Student: The target is a lyase from Actinomycetes, possibly just one domain of it: MDLRLSCCALAVHDLGEAIGFYRDVLGFKVHDDGQKVSVSPPSQPELRIVLTTPDERSLGSLTFATDDCDATFERIEATDAEVMQEPIDRPHGVRDCAFLDPSGNMLRFSQKRVVDALPG

The starting design is a 90-residue minibinder: GYEKIRKELDKLIKKFEKELDKIYKKFKKSSGKAKEKYYEEFVKYSNAANDDLYDKFGGVPDDEVQEKLKKFRRKVKKLVREMREEVRAQ

Where does it sit?

Tutor: Its second and third helices lie against the target's Glu82–Glu86 loop, nearby helical glutamates and a hydrophobic patch around Leu100. All structures and binding effects here are computed estimates that only experiments could confirm.

Student: The first round mutates the binder with Asn50→Glu and Gly59→Glu. Is that favourable?

Tutor: No, it is predicted to be very unfavourable, with no reliable pose. Asn50, in helix 2, packs against target Met84 and hydrogen-bonds to its backbone, while loop residue Gly59 grazes target Arg57 and Leu59. Added negative charge may suit this acidic site poorly, but neither mutation can be blamed individually.

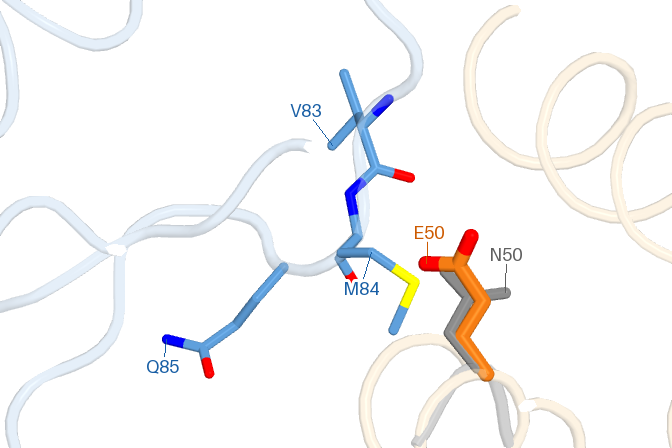
Asn50→Glu overlaid on the earlier pose near target Met84, with the old side chain gray, the new one orange and target residues blue. Dashes in these pictures mark polar contacts in a single prediction; the text goes by what most predictions agree on, which may be fewer bonds.

Student: Is binding lost with Arg73→His and Arg84→Phe?

Tutor: Yes, predicted binding declines sharply, and the pose becomes uncertain. In helix 3, Arg73 forms a salt bridge with target Glu82 and packs against Leu100, while Arg84 bridges to target Glu77 and Glu86. Neither replacement offers a dependable positive charge, though their effects are inseparable here.

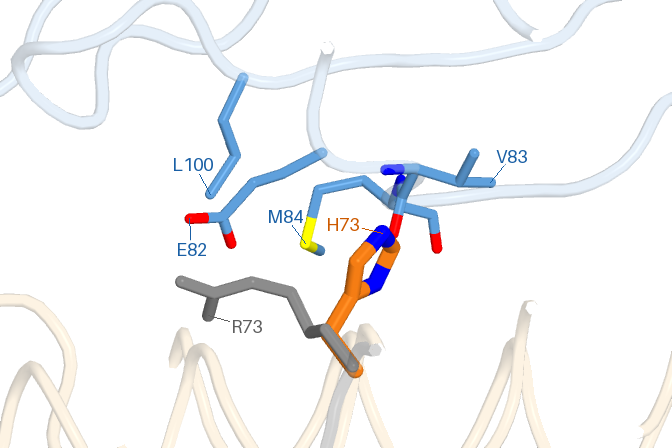
Arg73→His overlaid on the earlier pose near target Glu82 and Leu100.

Student: Is Tyr54→Met likely to gain or lose affinity?

Tutor: It is predicted to lose a great deal, with no convincing placement. Tyr54, in helix 2, nestles among target Leu59, Met84, Leu100 and Met106 and hydrogen-bonds to the Gly104 backbone. Methionine is hydrophobic too, but probably cannot replace both the broad ring and its hydroxyl.

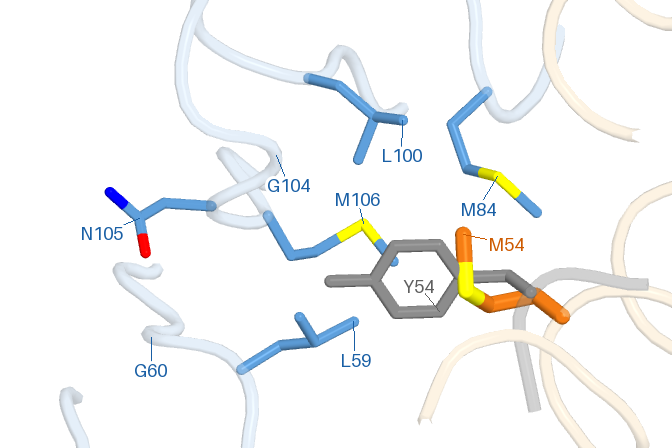
Tyr54→Met amid target Leu59, Met84, Leu100, Gly104 and Met106.

Student: Do Glu40→Lys and Lys70→Arg make a stronger binder?

Tutor: Yes, stronger in the model, and both enter the baseline. Position 40, in helix 2, has no lasting target contact either way. Arg70, in helix 3, rests against target Glu82 as lysine does. A more positive binder may complement the acidic surface, but neither mutation earns the credit alone.

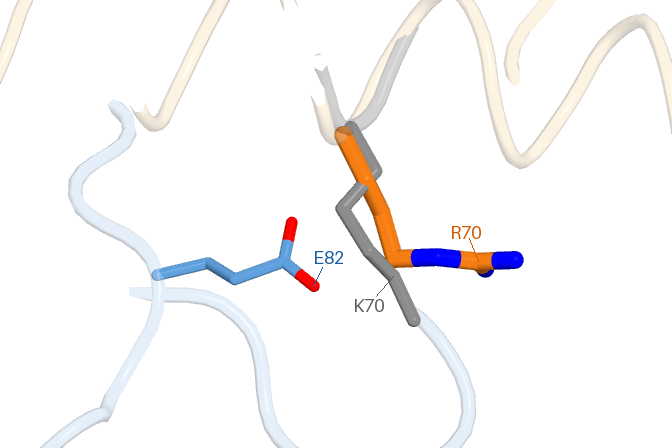
Lys70→Arg beside target Glu82.

Student: With Gly58→Asp, does it hold on as well as the new baseline?

Tutor: No, it is predicted to hold far less well, without a trustworthy pose. Gly58 hydrogen-bonds through its backbone to target Arg57. Aspartate might seem a good partner for arginine, but this loop may need glycine's flexibility or small size.

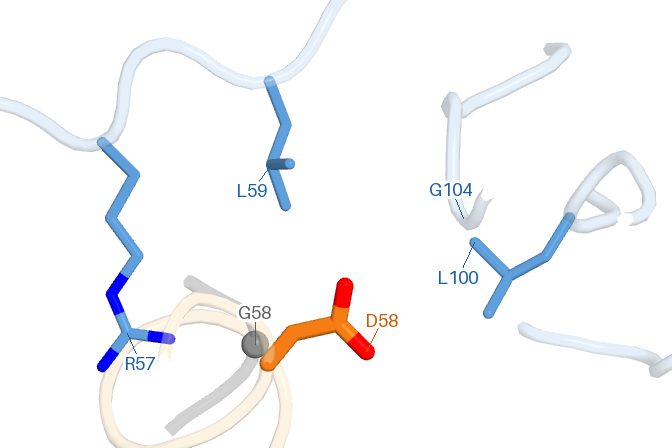
Gly58→Asp near target Arg57 and Leu59.

Student: Is Arg88→Tyr a favourable change?

Tutor: No, the prediction is unfavourable. Arg88, late in helix 3, only brushes target Glu74 in this baseline, and tyrosine finds no stable contact. Binder Lys77 also loses its packing on target Glu77 and its hydrogen bonds to the Thr79 and Ala81 backbones, suggesting that the charge helps seat the helix.

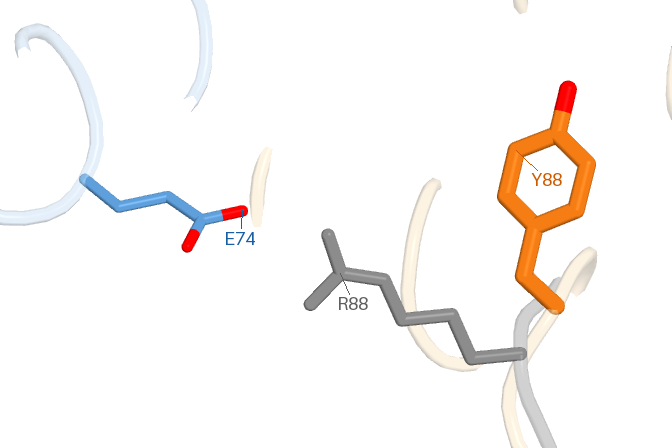
Arg88→Tyr near target Glu74.

Student: Is binding lost with Val60→Tyr?

Tutor: Yes, computed binding declines. Both side chains at this loop position merely graze target Arg57, so the contacts don't explain it.

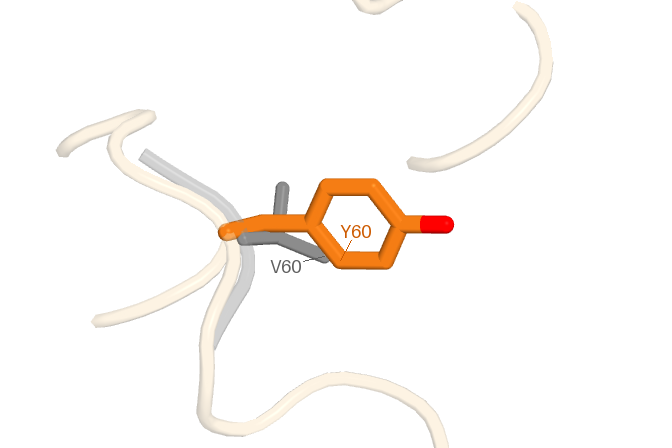
Val60→Tyr, with no target residue close enough to show.

Student: Would Arg73→Lys with Arg88→Met gain or lose affinity?

Tutor: A large loss is expected, and no dependable pose emerges. Lysine keeps the charge facing target Glu82 but lacks arginine's flat, hydrogen-bonding tip, while methionine removes the charge near target Glu74. Either or both could be responsible.

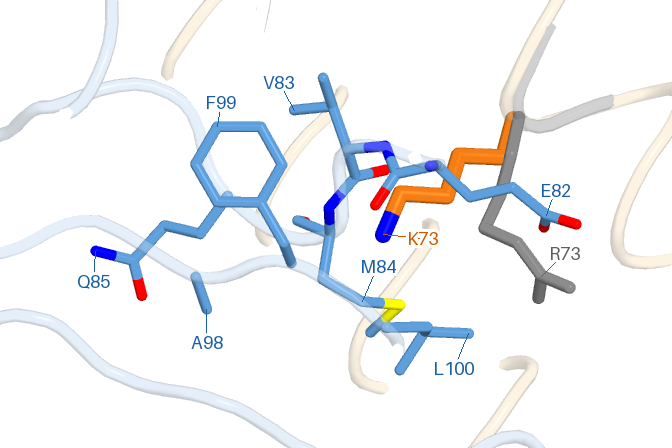
Arg73→Lys overlaid on the earlier pose near target Glu82 and Leu100.

Student: Is the Arg70→Glu variant a stronger binder?

Tutor: No, it is predicted to be much weaker, with its placement unresolved. Arg70 lies against target Glu82, where another carboxylate would probably be repelled.

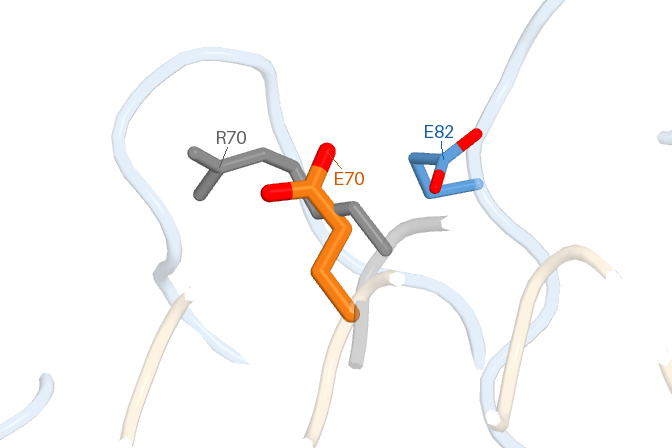
Arg70→Glu beside target Glu82.

Student: Does Gly59→Ala hold on as well as before?

Tutor: Yes, about as well in the model, and the baseline keeps glycine. A glancing touch on target Arg57 and Leu59 becomes packing against Leu59. A methyl group apparently fits but adds little.

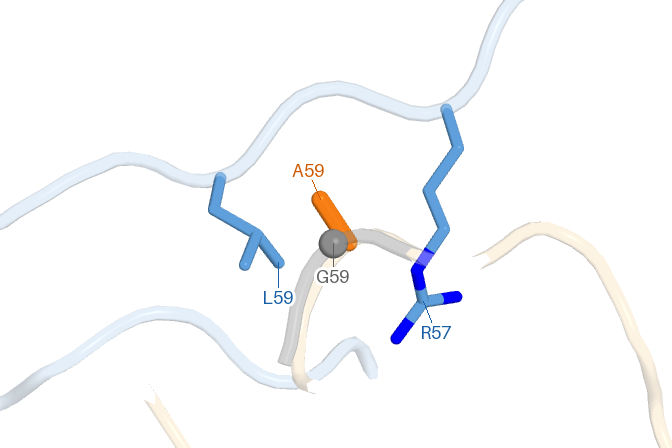
Gly59→Ala near target Arg57 and Leu59.

Student: Could you say whether Asn47→Phe is favourable?

Tutor: It is computed to be strongly unfavourable, leaving the pose in doubt. Asn47, in helix 2, packs against target Gln85 and Glu86 and hydrogen-bonds to the Glu86 backbone. Phenylalanine cannot make that bond and may be too bulky.

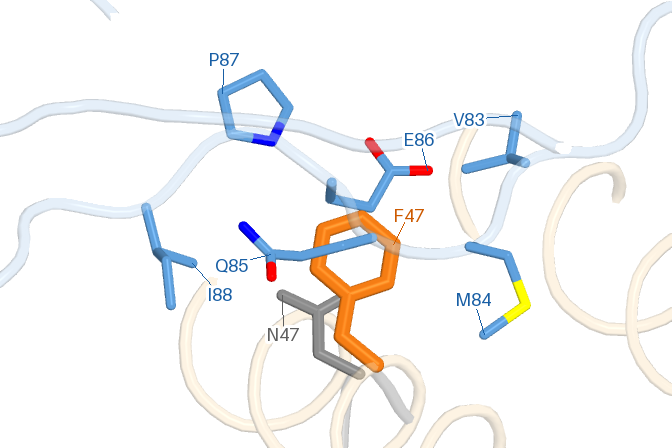
Asn47→Phe overlaid on the earlier pose near target Gln85 and Glu86.

Student: Is binding lost with Arg70→Leu?

Tutor: Yes, predicted binding falls steeply, with no credible pose. Leucine would not repel target Glu82, so avoiding negative charge seems insufficient. This position probably needs a long, positive side chain like lysine or arginine.

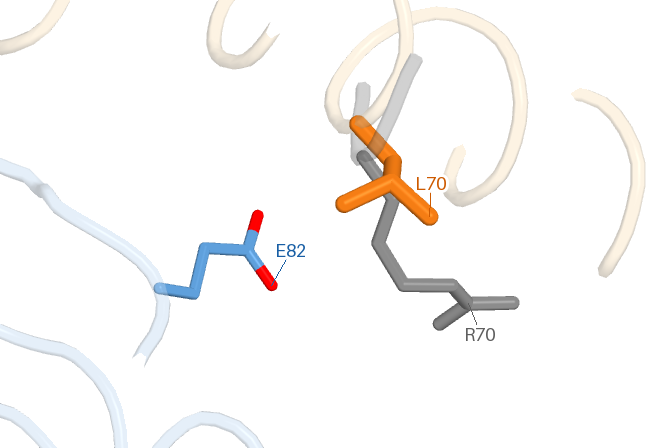
Arg70→Leu beside target Glu82.

Student: Assess whether Arg73→Ser gains or loses affinity.

Tutor: It is expected to lose heavily, and the model cannot place it reliably. Serine is uncharged and probably too short to replace either the bridge to target Glu82 or the packing on Leu100. This time the loss traces to position 73 alone.

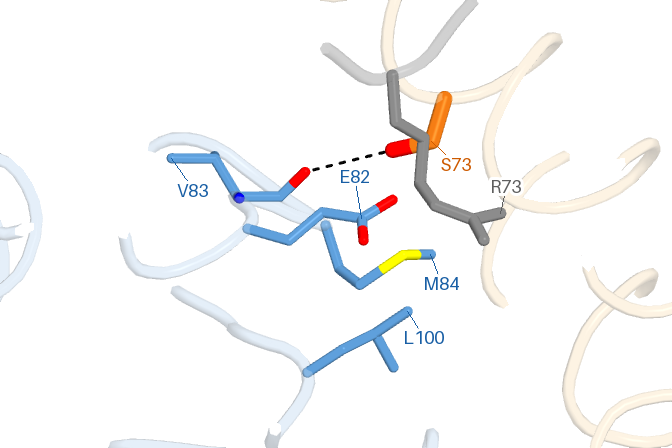
Arg73→Ser near target Glu82 and Leu100.

Student: Is the Gln66→Leu variant a stronger binder?

Tutor: Yes, it is predicted to be stronger and joins the baseline. Gln66, in helix 3, hydrogen-bonds to target Arg57 and packs against it. Leucine keeps only the packing, and binder Pro61 now meets Arg57 too. Nonpolar contact with arginine's long stem may be worth more than an exposed hydrogen bond.

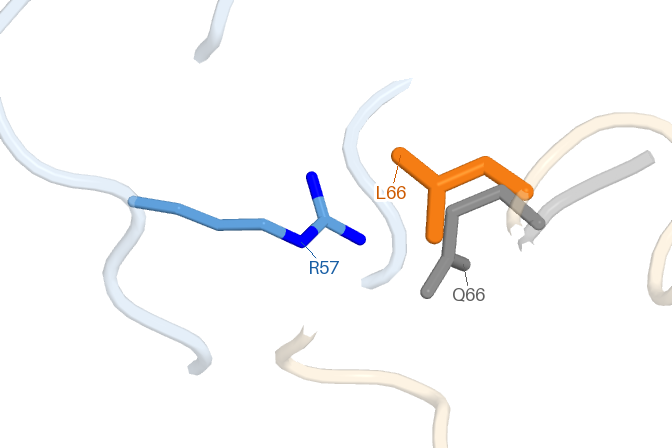
Gln66→Leu beside target Arg57.

Student: Does Val80→Asn hold on as well as that baseline?

Tutor: Yes, and even better by prediction, so it is carried forward. Both side chains pack against target Glu86 from helix 3. Binder Asn47 regains packing on Glu86, while binder Pro61 loses its contact with target Arg57. A polar amide may be a better neighbour for the carboxylate, though it shows no new hydrogen bond.

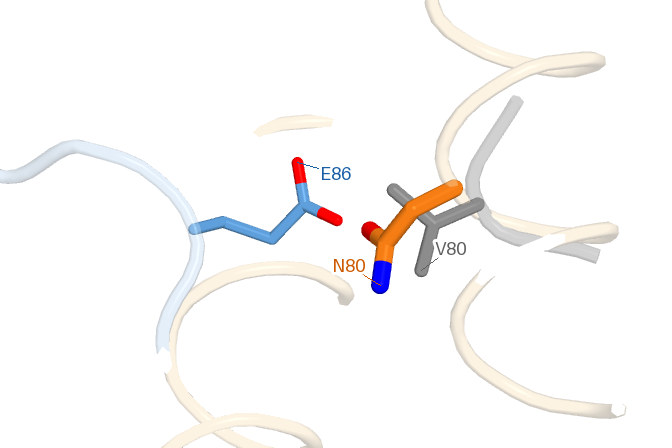
Val80→Asn beside target Glu86.

Student: Is Arg84→Tyr favourable?

Tutor: No, the modelled effect is highly unfavourable. The salt bridges to target Glu77 and Glu86 vanish, and tyrosine makes no lasting contact. Binder Lys77 also loses its hydrogen bonds to the backbone of target Glu77, Thr79 and Ala81. Binder Arg81 picks up a bridge to Glu77, apparently too little to compensate.

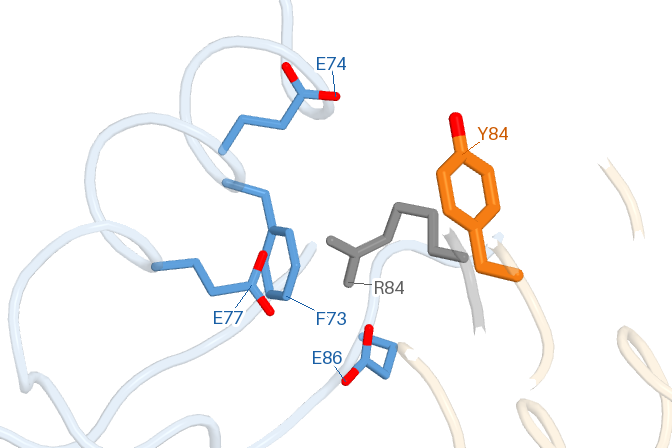
Arg84→Tyr near target Glu77 and Glu86.

Student: Is binding lost with Asn47→Arg?

Tutor: Yes, the predicted decline is large. Arginine packs against target Gln85 and Ile88, but gives up the Glu86 backbone hydrogen bond and comes close to the like charge of target Arg90. As with phenylalanine, losing a compact hydrogen-bonding group seems costly.

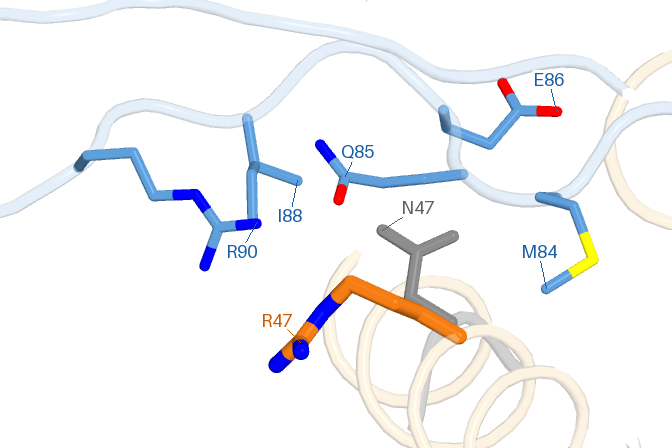
Asn47→Arg near target Gln85, Glu86, Ile88 and Arg90.

Student: Is Arg73→Asp likely to gain or lose affinity?

Tutor: It is predicted to lose a lot, with no settled pose. A short acid replaces the salt-bridge partner of target Glu82, probably repelling it and falling short of Leu100.

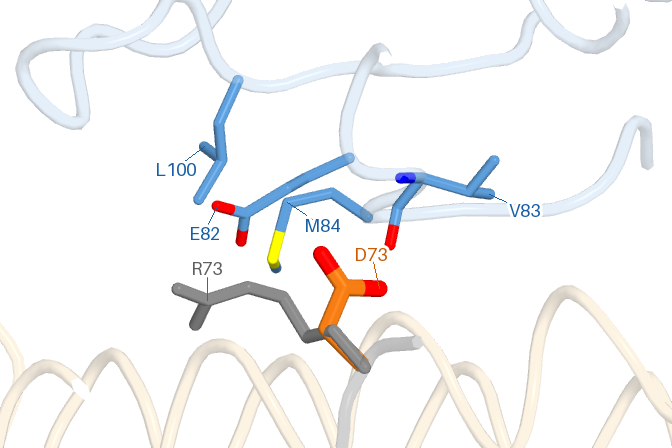
Arg73→Asp overlaid on the earlier pose near target Glu82 and Leu100.

Student: Which design is best overall?

Tutor: The one carrying Glu40→Lys, Gln66→Leu, Lys70→Arg and Val80→Asn. It is predicted to bind far better than the start, with a confidently modelled interface: GYEKIRKELDKLIKKFEKELDKIYKKFKKSSGKAKEKYYKEFVKYSNAANDDLYDKFGGVPDDEVLEKLRKFRRKVKKLNREMREEVRAQ

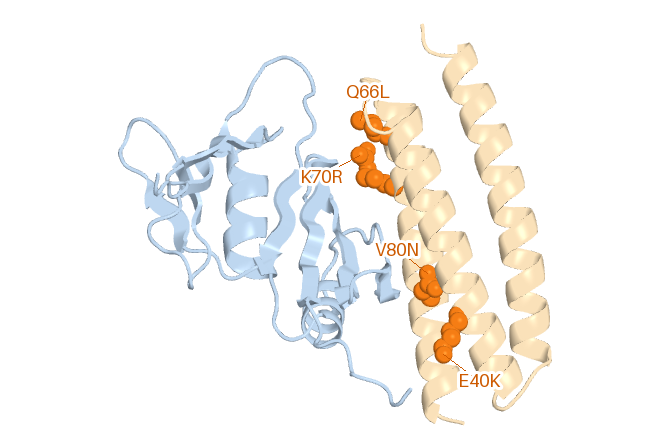
The final complex, with the target pale blue, the binder pale orange and side chains that differ from the start as orange spheres.

Student: What does this target want from a binder?

Tutor: The predictions favour positive side chains along helix 3: Arg70 and Arg73 at target Glu82, Arg84 between target Glu77 and Glu86, and Arg88 near target Glu74. Binder Lys77, never mutated, hydrogen-bonds to the target's backbone. On helix 2, they favour Tyr54 in the hydrophobic patch and compact Asn47 against the loop backbone, which binder Asn50 also grips, although it is never changed alone. At the binder's position 66 they prefer leucine against target Arg57, and at its position 80, asparagine beside target Glu86.

They favour keeping the binder's loop residues small, with glycine at 58, glycine or alanine at 59 and valine over tyrosine at 60. They argue against acids facing target Glu82, neutral replacements for those interface arginines, and bulk at binder position 47, where even a positive charge is predicted to hurt.